The target, a bacterial DUF3052 domain-containing protein: MDPLIKKLNYKEQKLVAILGAPESFDPVVTTWRELADVDTHLKEDTRYDFLIAFARTAADIKQYASQLEGRLAEDAVFWIAYPKKSSKKYDSDISRDTGWQPIGELGMEGVRQVAIDEDWSALRFRSAKHIKSMKRDSRMALSKEGRKRTEKK

The starting design, a 94-residue minibinder: GDELINRLISILKEDENLHLYVRRVVDKILKKMSKKEALEYAKRFIRNAGKRYGPGSLEVESAFDMFLYFFEEQGMDEEVKIIKKKQEIYRSLN

In silico complex, binder last:
């Protein structure tokens, strides 16, 4: 399997949505079509088990949040790619920590970050209810209590 | 000390939902370091991940992505080159 497709948590999903991808991503899309059906536009009455959207601005993220309501399957693999600060091709008002409020309003949390290429990074989002159901708390209790102590001040 | 590094590496293996959390913790650590210290920290982290889970593991690739992102964000071009060369070596071992 292509290393980038594997890095994006692709497994055996039969249908993948790839929205707003730059031309530099076309070779990856071609490779992905060997593994799955690829939609580059949202189909009516379709929910996606795997979706990656390329946002150039915070306004794009807000638009995707609106368009994607009801379009993600339960616990779908969902990425938003955004331009790196170091990119020479793209100027963006998105950062790892800014521009994501519309996604949070869908009840989703950022869980992973990966590099796509020299210009693009991506964040994976997941519904908060699925994060809690994983029972990861025993090792993370110290981290959450540490944040609670510093935040209560 | 390597105790915190090894704990963070364990979290990368045990819970995919905490990869972004690990990255934020490491960012805070690196921001307190000189360029030389940050590069050595990255090398130790990657080496420990490779020893524990193998050079081709998702944990090693996650570590490379994490440090490259930080060094790129900080404009640390020499450190980026060094880490990219190490990544090529690790990938060739698979």

The site centred on a target strand running from Gly110 to Ala115, surrounded by basic residues including Lys7, Lys84, Arg96, Arg124 and Arg126. The binder met it with helix 2 (contacts from Glu16 to Asp27) and helix 4 (Asp65 to Glu73). All structures and outcomes here are computer predictions, not measurements. Each mutant was compared with the parent, the best binder up to that point.

Asp65Asn altered a helix 4 residue that formed a salt bridge with target Lys7 and a hydrogen bond to the backbone of target Ala115. Owing to this substitution, the predicted complex weakened sharply. No reliable pose emerged. Asparagine is nearly the same shape but neutral, so the charge probably mattered.

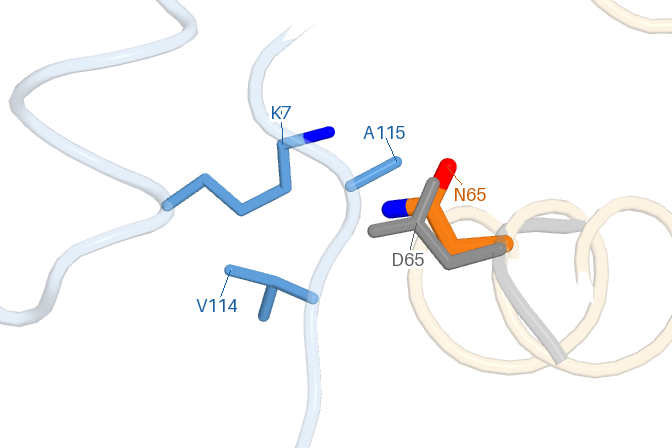
Asp65Asn laid onto the parent's pose, with the old side chain gray, the new one orange and target Lys7, Val114 and Ala115 blue. In every panel, a dashed line is a polar contact in that particular model; the description keeps to bonds found in a majority of the models.

Leu20Trp changed a helix 2 residue that lay against target Arg96, Gly110, Val111 and Leu123 and shared a backbone hydrogen bond with Val111. With this substitution, binding was predicted to be far poorer. The binder could not be placed with confidence, perhaps because an indole is too large to sit so close to the strand.

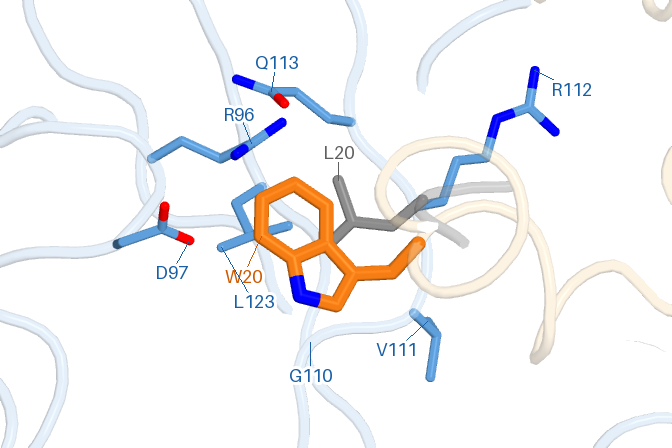
Leu20Trp among target Arg96, Gly110, Val111 and Leu123.

His19Trp/Asp27Tyr replaced two helix 2 residues. His19 touched target Arg112 and paired its backbone with Val111, while Asp27 made a salt bridge with target Arg96. Once both were in the sequence, predicted affinity was lower. Trp19 lay against target Arg112 and Gln113 without the backbone bond, and Tyr27 found no steady partner. Either loss could have been responsible.

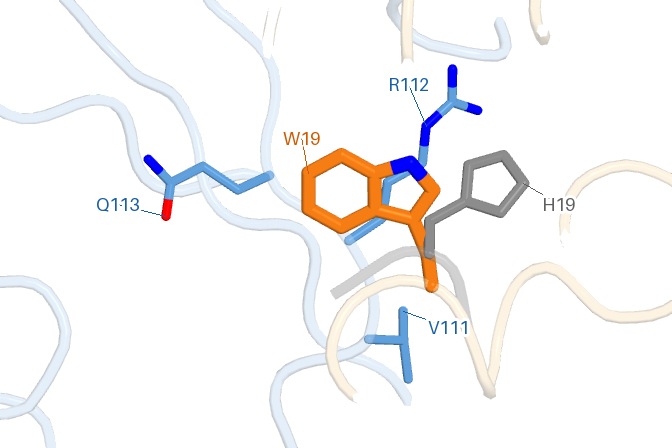
His19Trp beside target Val111, Arg112 and Gln113.

Glu16Leu/Leu20Ile removed helix 2's salt bridges to target Arg124 and Arg126 and reshaped the leucine beside target Val111. The modelled interface afterwards was less stable. The binder shifted, with Leu16 touching target Met134 and Ile20 touching only Val111 and Arg112, its backbone bond gone. The lost charge and isoleucine's branching near the backbone were both plausible causes.

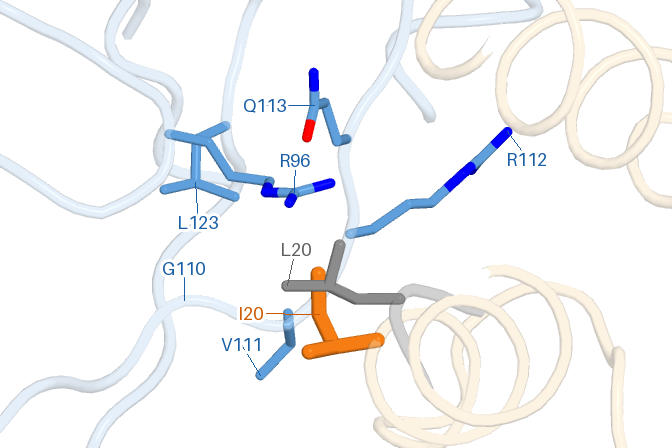
Leu20Ile with target Gly110, Val111, Arg112 and Leu123.

Tyr69Phe removed a helix 4 hydroxyl that hydrogen-bonded to target Tyr82, keeping the ring that rested on target Gln113. When the binder acquired it, the complex was predicted to be much more stable, and this mutant became the parent. The pose shifted, and Phe69 nestled against target Lys84, Gln113, Val114, Ala115 and Ser121. Without a hydroxyl to satisfy, the ring was apparently free to settle onto the strand, a reminder that a hydrogen bond can cost more than it returns.

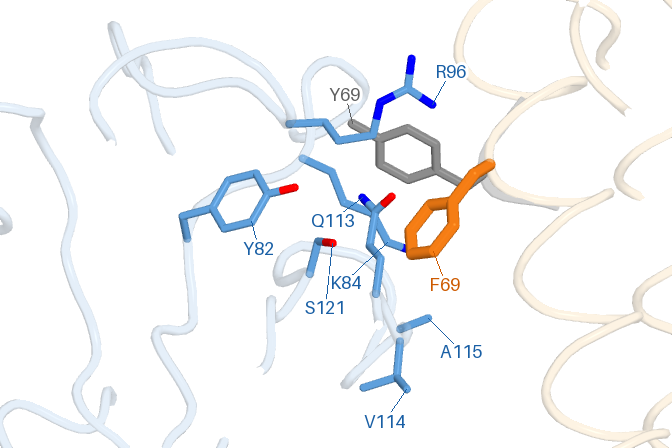
Tyr69Phe among target Tyr82, Lys84, Gln113, Val114, Ala115 and Ser121.

Tyr21Trp/Asp27Trp replaced helix 2 residues that touched target Lys135 and paired with target Arg96, respectively. Owing to the pair, the computed complex weakened. Trp21 moved to target Leu142, and Trp27 leaned on Arg96. The added bulk may not have repaid the lost salt bridge, though neither substitution was tested alone.

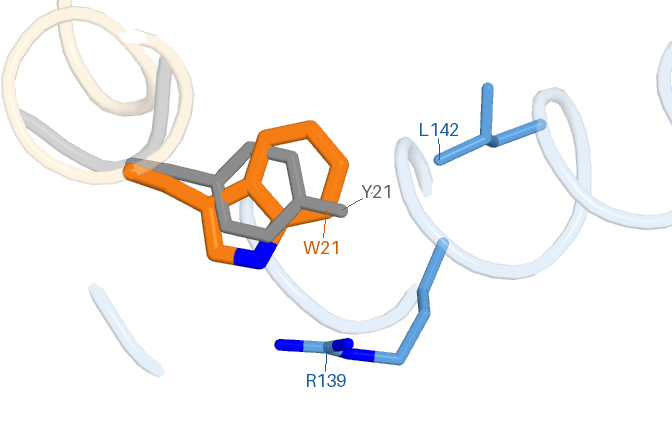
Tyr21Trp near target Arg139 and Leu142, with the parent laid onto the new pose.

Phe69Asn put a small amide in place of the ring covering target Gln113 to Ala115. With it, binding was expected to be much poorer. Asn69 only grazed target Gln113 and Ser121, suggesting that the ring's broad nonpolar surface had been important.

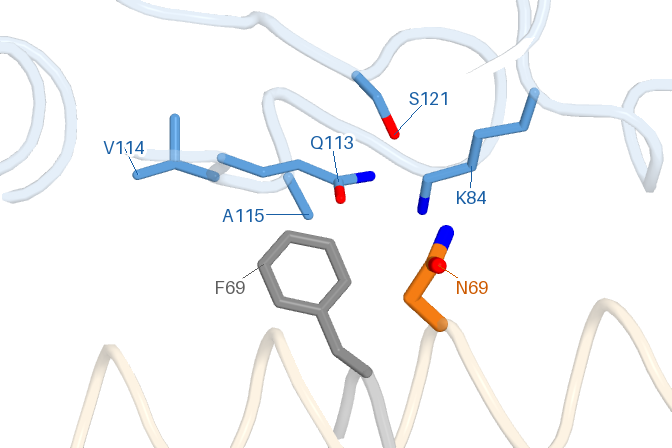
Phe69Asn with target Lys84, Gln113, Val114, Ala115 and Ser121.

Leu20Tyr/Arg23Tyr changed the leucine on target Gly110 to Arg112 and Leu123, plus a helix 2 arginine that hydrogen-bonded to target Gln113 and sat near the like-charged Arg96. Once these were present, predicted affinity was far lower. Tyr20 kept the backbone bond and added a hydrogen bond to the backbone of target Arg96, while Tyr23 rested on Gln113. The pose shifted, and binder Phe69 left target Lys84. The contacts did not clearly explain so large a drop, although crowding at position 20 would fit the tryptophan result.

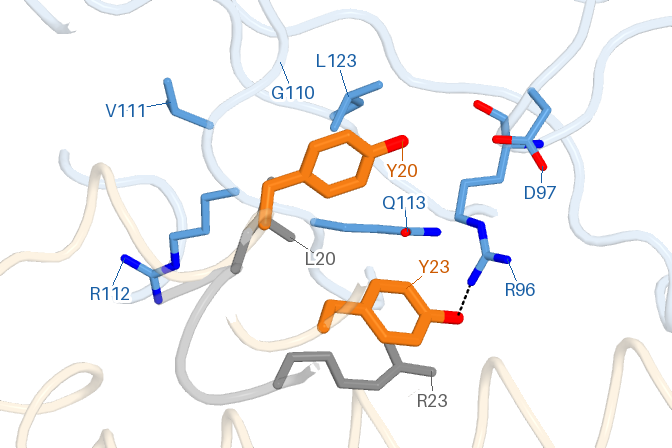
Leu20Tyr/Arg23Tyr facing target Arg96, Val111, Gln113 and Leu123.

Asn17Ile/Glu72Ser altered both helices. Asn17 had touched target Val111 and Ile131 and hydrogen-bonded to Arg126, while Glu72 formed a salt bridge with target Lys84. The resulting interface was predicted to be much less stable. In a shifted pose, Ile17 met target Ile131 and Met134, Ser72 just brushed target Ser86, and binder Glu16 lost target Arg126. Giving up polar links at both ends of the site probably loosened the fit.

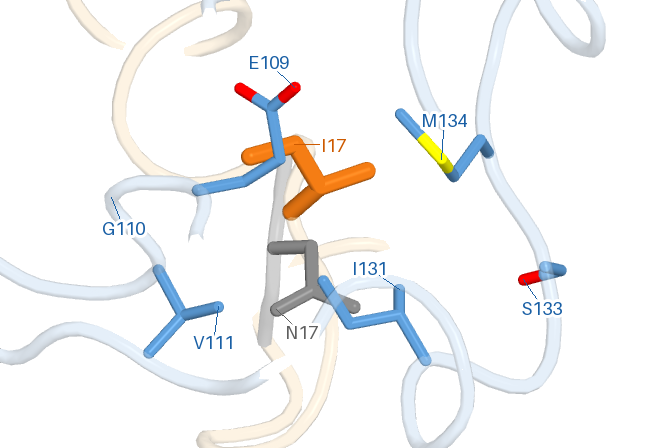
Asn17Ile near target Val111, Ile131 and Met134, with the parent laid onto the new pose.

Glu16Asp shortened the acid that bridged target Arg124 and Arg126. With this substitution in the binder, the modelled complex was less stable. Asp16 lost both salt bridges and scarcely reached target Val111, while neighbouring binder Asn17 lost some packing. Charge alone seemed insufficient without glutamate's reach.

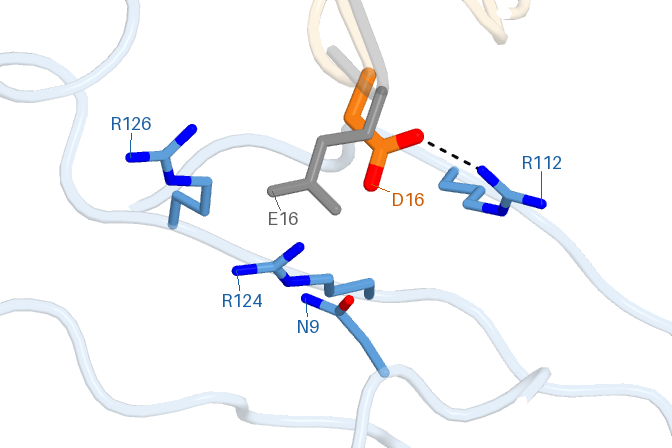
Glu16Asp with target Asn9, Arg112, Arg124 and Arg126.

Phe69Trp enlarged the ring lying among target Lys84, Gln113 to Ala115 and Ser121. Owing to this change, the predicted complex weakened greatly. There was no trustworthy pose to inspect, but the space that suited phenylalanine was probably too tight for an indole.

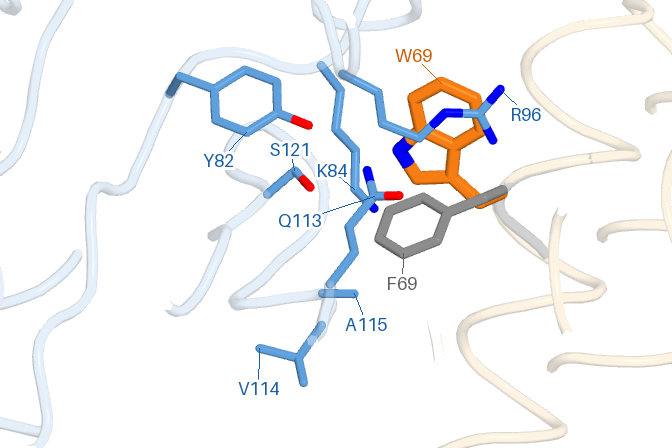
Phe69Trp laid onto the parent's pose, near target Tyr82, Lys84, Gln113 and Ser121.

Asn17Asp/Arg24Tyr changed the amide bonded to target Arg126 and a helix 2 arginine that paired with target Asp97, touched Met140 and lay near Arg96. With both made, binding was predicted to be better, and they were carried forward. Asp17 formed a salt bridge with target Arg126, while binder Glu16 traded that partner for target Arg112 and Asn9. Tyr24 kept the Met140 contact, giving up the salt bridge but also the repulsion from Arg96. Both substitutions made the binder less positive, which plausibly suited this basic surface, though their shares could not be separated.

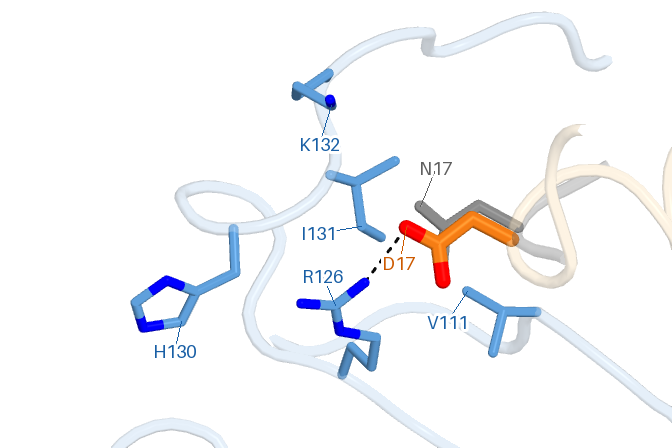
Asn17Asp beside target Val111, Arg126 and Ile131.

Tyr21Phe/Phe69Tyr took a hydroxyl from the ring on target Lys135 and restored one to the ring on target Gln113 to Ala115. Once both were in place, computed affinity was lower. Phe21 still touched Lys135, whereas Tyr69 regained its hydrogen bond to target Tyr82 and left Val114 and Ala115. Given the earlier Tyr69Phe result, position 69 was the likelier cause.

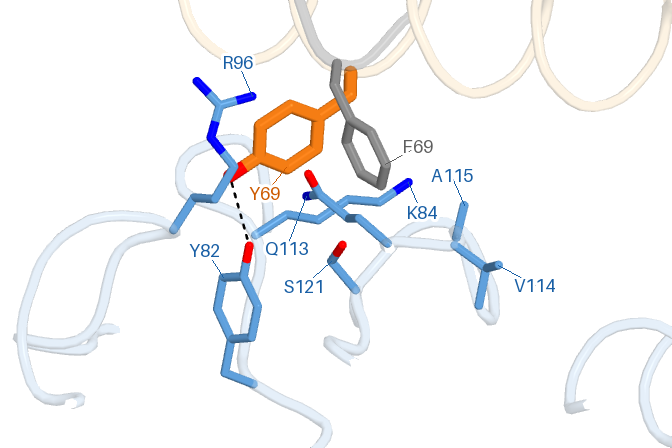
Phe69Tyr among target Tyr82, Arg96, Gln113, Val114, Ala115 and Ser121.

Arg23Gln/Ser62Tyr replaced the arginine that bonded to target Gln113 while pressing against Arg96, and a helix 4 serine that hardly reached target Arg112. The modelled interface afterwards was more stable, and this mutant became the parent. Gln23 kept the Gln113 hydrogen bond without a positive charge beside Arg96. Tyr62 lay against target Lys7, Arg112 and Val114 and hydrogen-bonded to Asn9 and Arg112, while binder Leu58 gained contact with target Lys6 and Lys7. Reduced repulsion and a better-filled gap may each have helped.

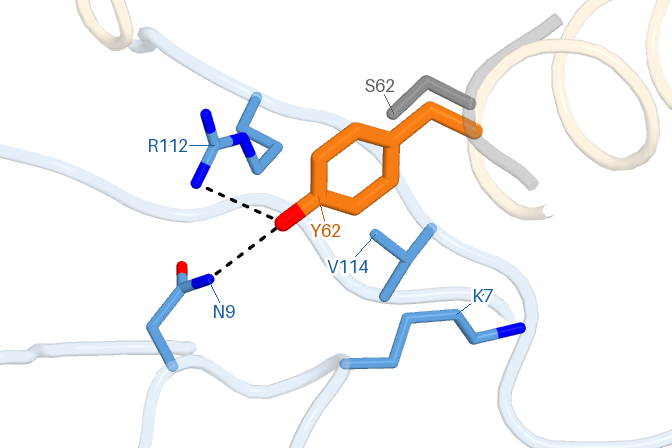
Ser62Tyr with target Lys7, Asn9, Arg112 and Val114.

Tyr62Gln exchanged that ring, lodged among target Lys7, Asn9, Arg112 and Val114, for a flexible amide. With it, the complex was predicted to be about as stable as before, and the parent was kept. Gln62 hydrogen-bonded to target Arg112 and the backbone of Gln113. These bonds may have offset the lost packing, so an aromatic ring did not appear essential here.

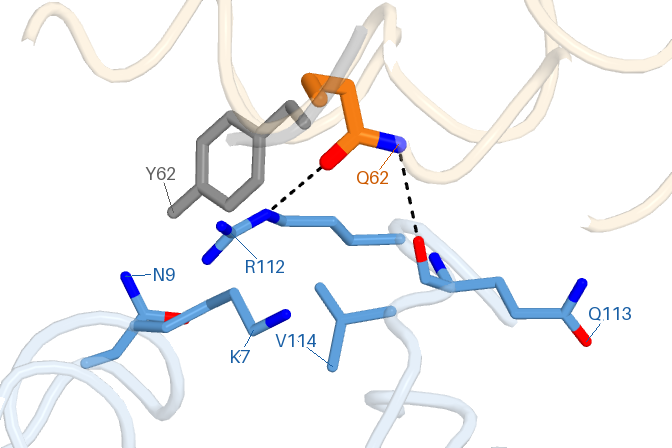
Tyr62Gln with target Lys7, Asn9, Arg112, Gln113 and Val114.

His19Gln/Leu58Gln changed a histidine that touched and hydrogen-bonded to target Arg112, and the helix 4 leucine on target Lys6 and Lys7. After these substitutions, the predicted complex held about as well, and the parent again stayed. Gln19 kept contact with Arg112 and bonded to the backbone of target Gln113, while Gln58 only skimmed target Asn9 and Arg112. Both positions seemed tolerant, unless a gain at one hid a loss at the other.

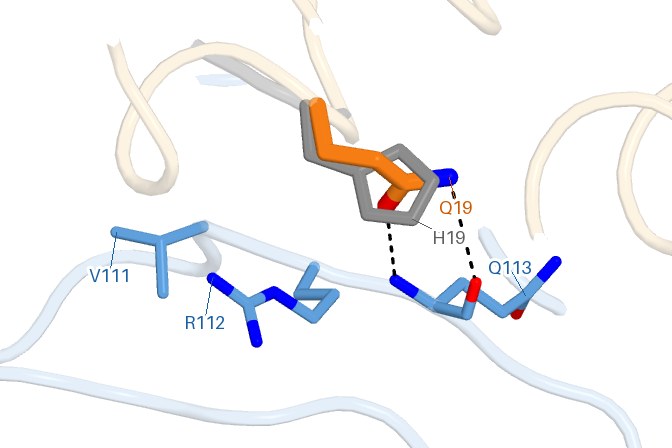
His19Gln beside target Val111, Arg112 and Gln113.

Glu16Met/Phe69Val replaced the acid paired with target Arg124 and the ring on target Gln113 to Ala115 and Ser121. With both made, binding was expected to be poorer. Met16 lay along target Arg112, Arg124 and Arg126 but could form no salt bridge, and Val69 barely reached Gln113 and Ser121. Both losses echoed earlier single substitutions, so both probably contributed.

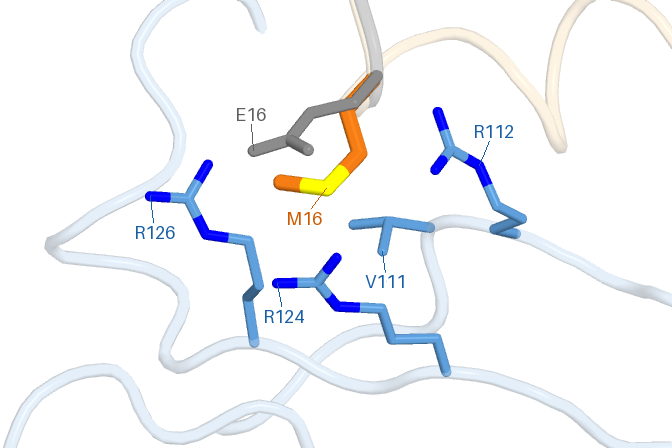
Glu16Met near target Val111, Arg112, Arg124 and Arg126.

The best design overall carried Asn17Asp/Arg23Gln/Arg24Tyr/Ser62Tyr/Tyr69Phe. It was predicted to bind far better than the starting design, with a confidently modelled interface.

Its sequence: GDELINRLISILKEDEDLHLYVQYVVDKILKKMSKKEALEYAKRFIRNAGKRYGPGSLEVEYAFDMFLFFFEEQGMDEEVKIIKKKQEIYRSLN

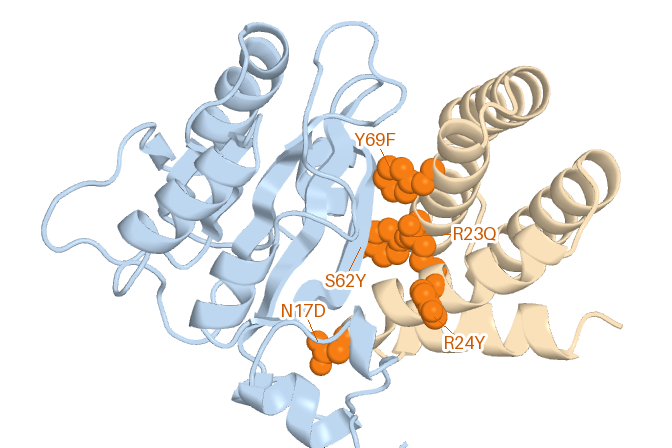
The whole final complex, with the target pale blue, the binder pale orange and side chains that differ from the start as orange spheres.

For this target, the predictions favored two closely fitted nonpolar side chains on the central strand. Binder position 69 did best as phenylalanine over target Gln113 to Ala115, and position 20 as leucine against target Val111 and Leu123, with its backbone bonded to Val111. Around them, the predictions favored acids facing the target's bases: Asp65 at Lys7 and the long Glu16 at Arg124. Support for binder Asp17 at target Arg126, Asp27 at Arg96 and Glu72 at Lys84 came only from paired substitutions, as did support for neutral residues at binder positions 23 and 24. Position 62 accepted tyrosine or glutamine, both able to hydrogen-bond to target Arg112, and positions 19 and 58 together tolerated glutamine. The predictions argued against large aromatics at position 20, against a hydroxyl, a larger ring or a small side chain at 69, against shortening or neutralizing the key acids, and probably against placing positive charge near target Arg96.